# Editing a minibinder against a bacterial UPF0175 family protein

The target is a UPF0175 family protein from bacteria.

Target sequence: MALSLDVQIPEHLKTTLELAGYSPETLSREARRTLAAYLYTRNILTLAQAAELADMPVREFIPFLAGMGLPVINYPPDELAHDIESIEWQIQER

Starting minibinder: SESEEEAWRSAMRELVPIMRRFQEAIESGDFDEESILEYLRRLISIGRIALKNAPDEEEARQARRILEDLKALFEYYEEELEEQ

Structure prediction before any mutation:
Amino acid sequence: MALSLDVQIPEHLKTTLELAGYSPETLSREARRTLAAYLYTRNILTLAQAAELADMPVREFIPFLAGMGLPVINYPPDELAHDIESIEWQIQER
Amino acid sequence: SESEEEAWRSAMRELVPIMRRFQEAIESGDFDEESILEYLRRLISIGRIALKNAPDEEEARQARRILEDLKALFEYYEEELEEQ
Repeated sequence: MALSLDVQIPEHLKTTLELAGYSPETLSREARRTLAAYLYTRNILTLAQAAELADMPVREFIPFLAGMGLPVINYPPDELAHDIESIEWQIQER
Repeated sequence: SESEEEAWRSAMRELVPIMRRFQEAIESGDFDEESILEYLRRLISIGRIALKNAPDEEEARQARRILEDLKALFEYYEEELEEQ
């Protein structure tokens, strides 16, 4: 059975979103795409899994990430780079 | 083994700077698709070495995730090149 999420929008924000051109359908679509991108950048989902959540083929999801200013390769390069630098520092301090 | 751990460390040391340069190239738009594919081939090759020599299951899982995404990226840019 698929996981379903319920997101409540405070009533006072509805008019702002409607004036910006959002409908419940477009908000749902944008929320899914944004969540997918977030989970990818947090290394929770693989690229293929995030694309699936976003309801996009991978070939569309890649430029979507780039268009959001997000890295296309987001594997622990920051965490991995930090770990590698820490190891080299420890070796040199013998 | 100690030899496998050394190979894993060497692969990871090589991987990070290539990934950084690749990300910078994509953000700047300075590279053509052929150059991007060459970077991805190198990253996949290094990632396979990392997977083969992973010191435990967590590192093997991480290397496997990286390889999956690198292959998806390779397919994407390969298709982009063919469309030119």

All structures and binding effects here come from computation, not measurement.

## Round 1: Q62F and A72F

The Q62F/A72F variant's predicted affinity is about the same as the starting design's. In binder helix 3, Q62 has no steady partner and A72 only grazes the target. F62 packs on target Y75 and P76, and F72 on target L47, A48 and V58. The pose shifts, however, and gains and losses elsewhere may cancel the benefit. The starting design remains the current lead.

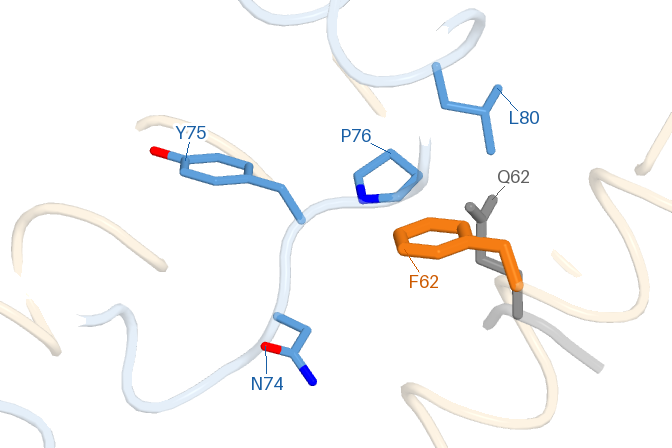
Q62F near target Y75 and P76, with the old side chain gray, the new one orange and target residues blue. In every panel, a dashed line is a polar contact in that particular model; the discussion ignores those that don't recur across predictions.

## Round 2: Q23L and Q62L

Introducing Q23L and Q62L lowers predicted affinity. Q23, in binder helix 1, rests on target P71, while Q62 has no regular contact. The variant cannot be placed reliably. Leucine's inability to hydrogen-bond through its side chain may matter, but neither edit is isolated. Both are dropped.

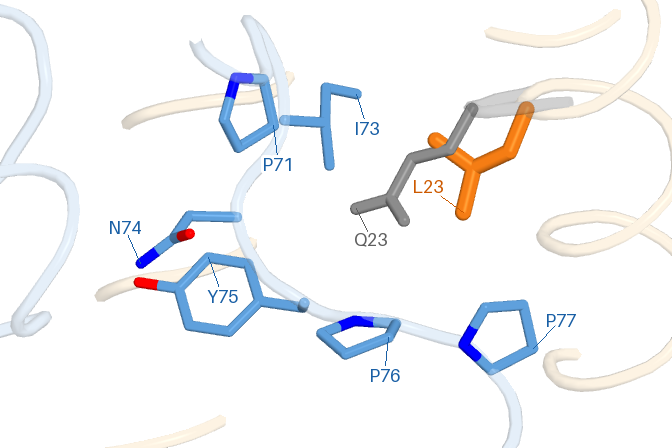
Q23L near target P71 and I73.

## Round 3: L43H and Y76E

Together, L43H and Y76E make for a far worse predicted binder. L43, in binder helix 2, brushes target I73, and binder Y76 lies against target R59, I62 and P63. No dependable pose emerges. Polar or charged groups may suit these partly nonpolar surroundings poorly, and the current lead stands.

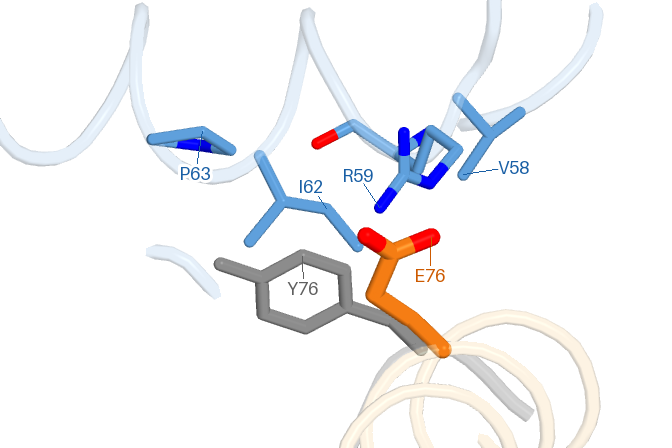
Y76E overlaid on the earlier pose, near target R59, I62 and P63.

## Round 4: V16I

The V16I variant's computed affinity is lower than the current lead's. V16, in binder helix 1, packs on target L80 and A81. Isoleucine adds just one carbon, yet the binding mode becomes uncertain. The extra bulk may fit poorly in this particular arrangement, and valine stays.

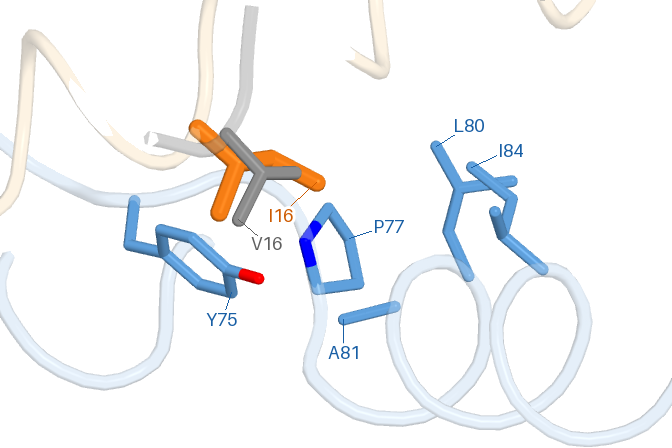
V16I near target L80, A81 and I84.

## Round 5: L43Q and R65E

Introducing L43Q and R65E reduces expected affinity. R65, in binder helix 3, packs on target N43 and hydrogen-bonds to the backbone of N43 and L45. Glutamate reverses its charge, while glutamine puts a polar group at binder position 43, near target I73. With no trustworthy pose, the cause stays open. Neither edit is kept.

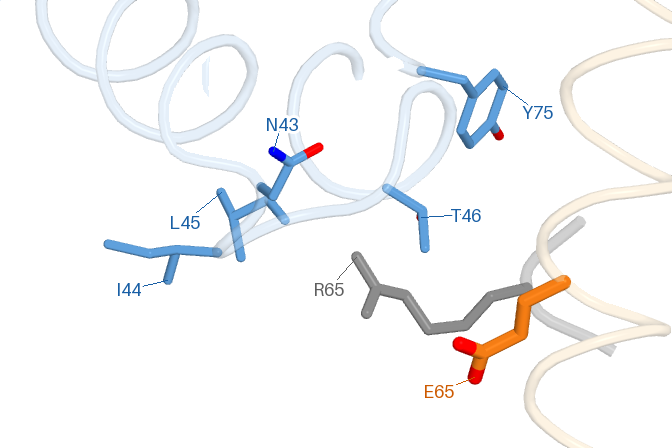
R65E near target N43 and L45.

## Round 6: E68N and E79R

Against this target, E68N and E79R make for a worse predicted binder. Binder E68 only skims target T46, but binder E79 forms a salt bridge with target R59. Arginine would bring like charges together, a plausible cost, although the variant's placement is unresolved and E68N may contribute. The current lead holds.

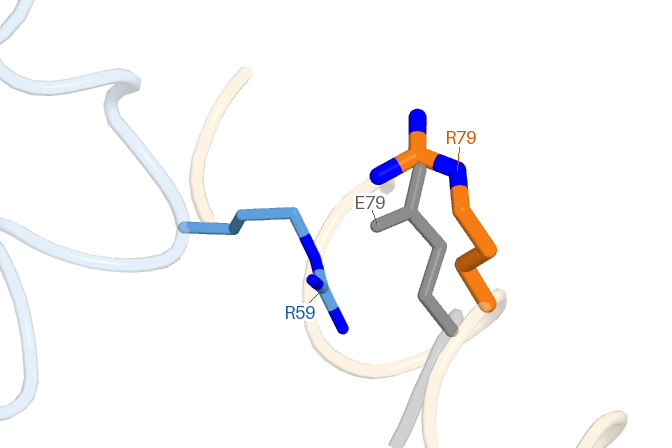
E79R overlaid on the earlier pose, near target R59.

## Round 7: R65V and D69M

The R65V/D69M variant's modelled affinity is far below the current lead's. D69, in binder helix 3, packs on target T46 and L47 and hydrogen-bonds to the L47 backbone. Neither new side chain can reproduce the hydrogen bonds that R65 and D69 make to this stretch, which may explain why no convincing complex forms. Both edits are discarded.

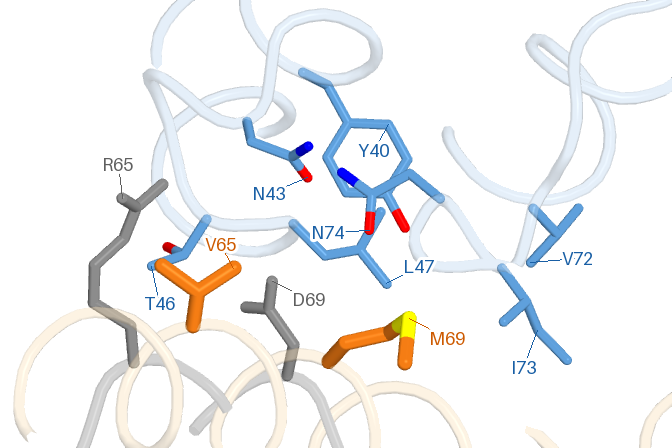
D69M and R65V near target N43, T46 and L47.

## Round 8: D69I and E79A

Introducing D69I and E79A sharply lowers predicted affinity. The edits remove the binder carboxylates that meet the target's L47 backbone and R59 side chain, and no reliable pose is found. Both large losses involving nonpolar replacements for D69 point toward that position, though each includes a second edit. The current lead is unchanged.

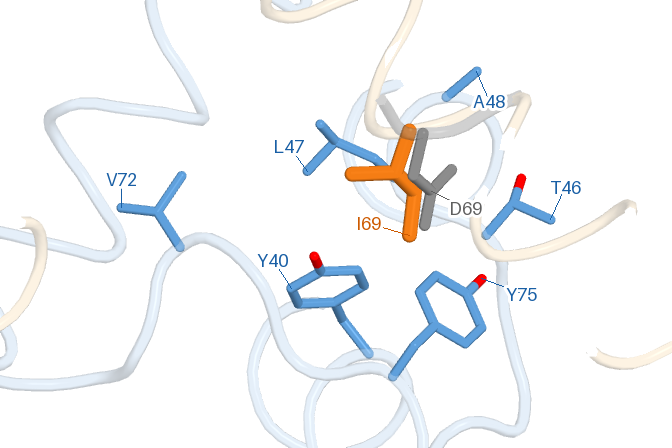
D69I overlaid on the earlier pose, near target T46 and L47.

## Round 9: F22S and R65Y

F22S and R65Y make for an essentially unchanged binder in the predictions. S22 gives up binder F22's packing on target I73, and Y65 merely grazes target T46, without arginine's hydrogen bonds. The pose shifts, perhaps in compensation: binder I36 reaches target I73, and binder Y39 hydrogen-bonds to the target Y75 backbone. R65 thus appears replaceable, but the edits are not adopted.

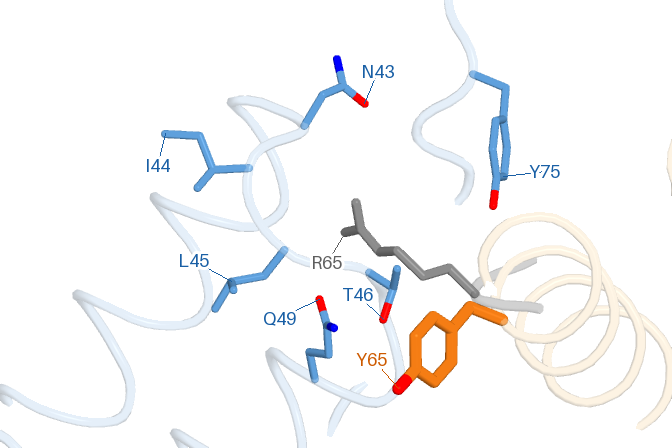
R65Y near target N43, L45 and T46.

## Round 10: R13K and L73W

The R13K/L73W variant's expected affinity is lower than the current lead's. Binder R13 packs on target I84 and E88 and forms a salt bridge with the latter. Binder L73 nestles among target L47, I62, V72 and I73. The variant's pose is uncertain. Lysine keeps the charge, so crowding by tryptophan seems the likelier cause. Neither is retained.

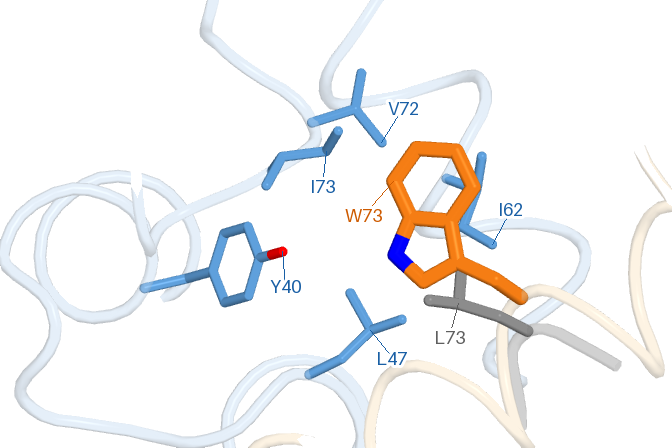
L73W near target L47, I62, V72 and I73.

## Round 11: R65M and Y76T

Introducing R65M and Y76T raises predicted affinity. M65 still packs on target N43, without the hydrogen bonds, and the smaller T76 keeps target R59 and I62 but releases P63. Elsewhere, binder V16 gains target P76, binder I66 gains target I73, and binder E59 hydrogen-bonds to target Y75, while binder M12 loses target L80. The pair may let the helices settle better, though neither edit can be credited alone. This variant becomes the current lead.

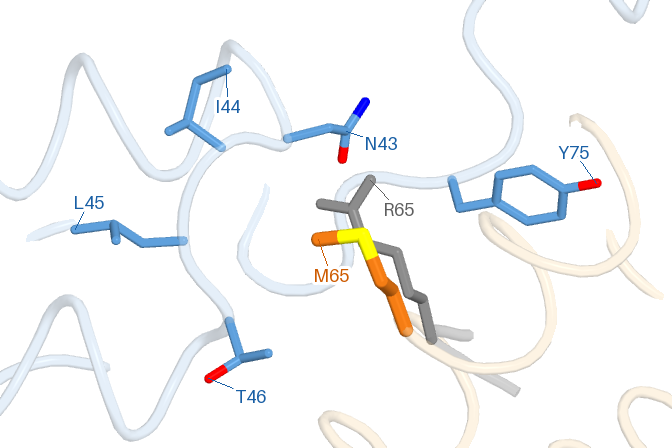
R65M near target N43 and L45.

## Round 12: I26W

I26W makes for a far worse predicted binder. I26, in binder helix 1, sits at the fringe of target I62, A66 and V72. Light contact need not mean spare room: the large indole may clash with the target or the binder's own helices, though no firm pose is available to check. Isoleucine stays.

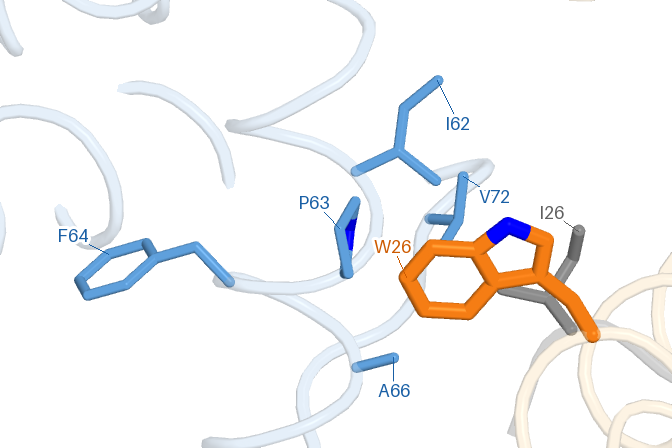
I26W overlaid on the earlier pose, near target I62, A66 and V72.

## Round 13: M19I and Q23N

The M19I/Q23N variant's computed affinity is higher than the current lead's. In binder helix 1, I19 keeps methionine's packing on target I73 and Y75 but lets go of P76. Q23 in the current lead hydrogen-bonds to the target backbone at L70 and V72; the shorter N23 bonds at V72 and I73, still resting on P71. Binder V16 also gains target I84, and binder I26 gains target V72. More compact side chains may permit a closer fit. Both edits are carried forward.

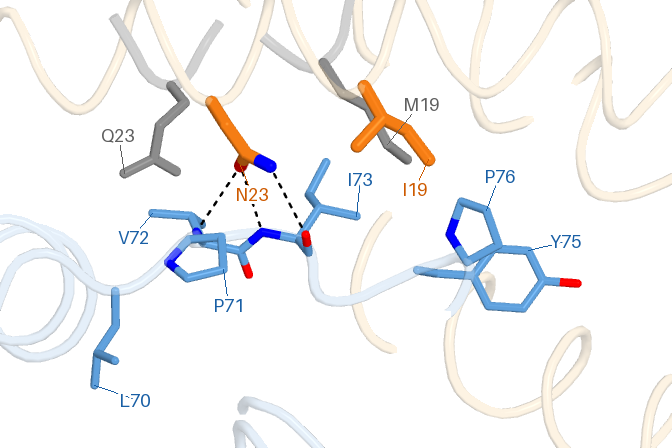
Q23N and M19I near target P71, V72, I73 and Y75.

## Round 14: D69Q

Introducing D69Q greatly lowers predicted affinity. The variant has no well-defined pose, and this time the edit stands alone. Glutamine can hydrogen-bond, but it is longer and neutral, so aspartate's short reach and charge probably suit the target L47 backbone. That reading also fits the methionine and isoleucine variants. D69 stays.

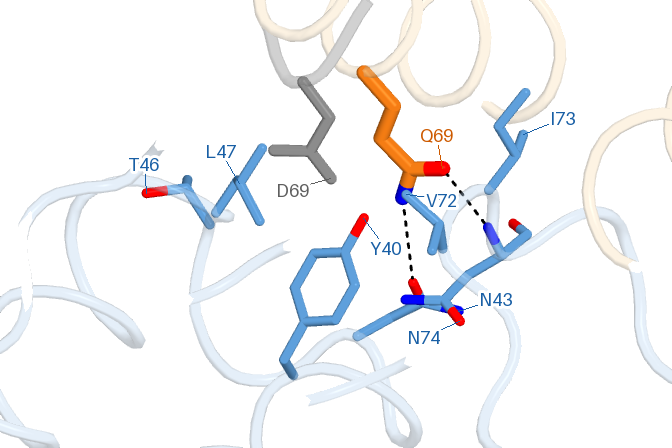
D69Q near target T46 and L47.

## Round 15: V16I

On the current lead, V16I makes for a better predicted binder. I16 keeps valine's contacts with target P76 and I84 and adds A81, although binder E83 loses its salt bridge to target R59. The same edit lowered predicted affinity in round 4, when V16 faced target L80 and A81. The intervening edits appear to have repositioned it so that the extra carbon fits. I16 joins the current lead.

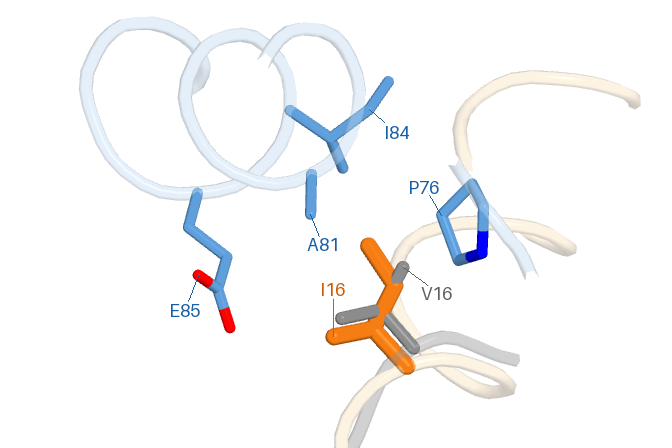
V16I near target P76, A81 and I84.

## Round 16: W8Y and D56S

The W8Y/D56S variant's modelled affinity roughly matches the current lead's. W8, in binder helix 1, packs on target L80 and I84, whereas Y8 only brushes target Y75 and L80. Binder loop position 56 has no steady partner either way. The contacts do not explain why the lighter packing is tolerated. The current lead stays.

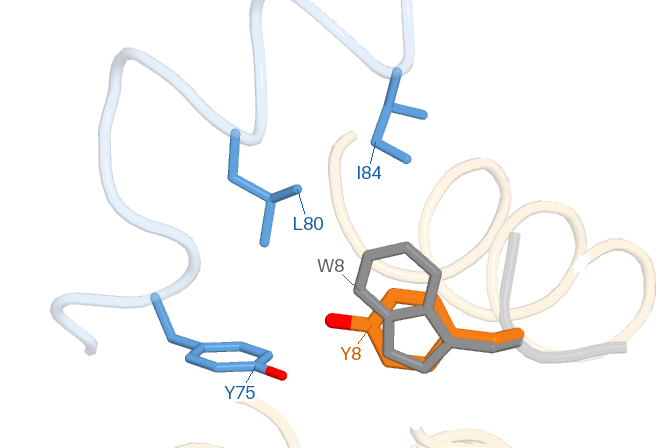
W8Y near target Y75, L80 and I84.

## Round 17: E6R and E80Q

Introducing E6R and E80Q leaves predicted affinity about the same. Binder E6 has no steady contact, and R6 only fleetingly meets target E93. Binder position 80 grazes target R59 as either glutamate or glutamine. These peripheral charges seem to count for little, and neither edit is kept.

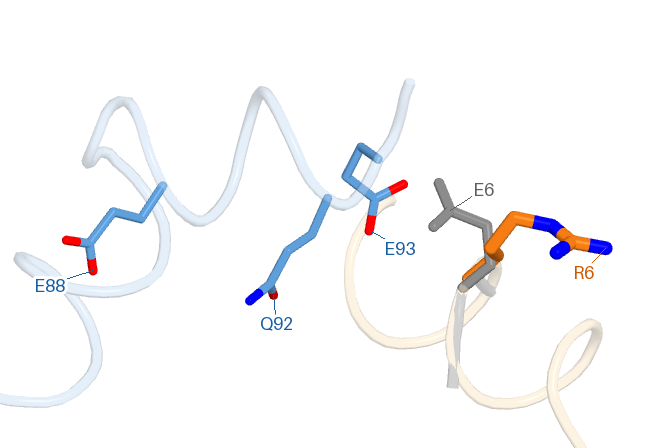
E6R near target E88, Q92 and E93.

## The final design

The best design comes from round 15 and carries V16I, M19I, Q23N, R65M and Y76T. Its interface is confidently modelled, and it is predicted to bind far better than the starting design.

Final sequence: SESEEEAWRSAMRELIPIIRRFNEAIESGDFDEESILEYLRRLISIGRIALKNAPDEEEARQARMILEDLKALFETYEEELEEQ

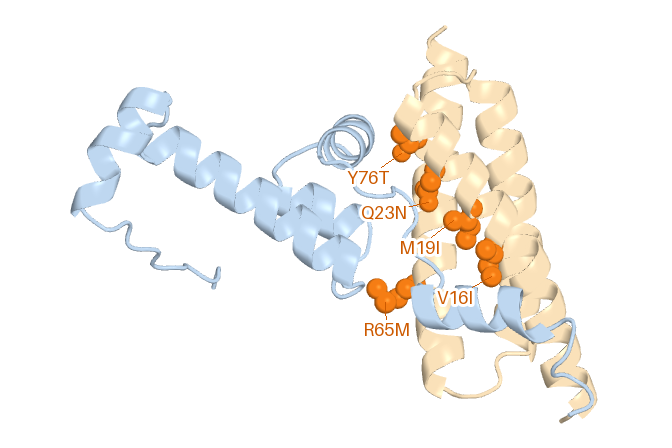
The final complex, with the target pale blue, the binder pale orange and changed side chains as orange spheres.

## What this target wants

The predictions favor nonpolar packing by binder helices 1 and 3, anchored by hydrogen bonds to the target backbone. The clearest requirement is aspartate at binder position 69, against target T46 and L47. A short amide at binder position 23 suits the backbone of target V72 and I73.

Medium-sized hydrophobic side chains carry much of the rest. Binder L73 sits among target L47, I62, V72 and I73, binder I19 and I66 cover target I73 and Y75, and binder M12 and I16 meet target P76 and I84. The preference for I16 depends on the surrounding design. Binder M65 and T76 are favored as a pair, beside target N43 and target R59 and I62, respectively.

The predictions argue against replacing binder D69, against tryptophan at binder position 26 and probably 73, and more tentatively against positive charge facing target R59. Added aromatic contacts or altered charges at the rim bring no clear predicted gain.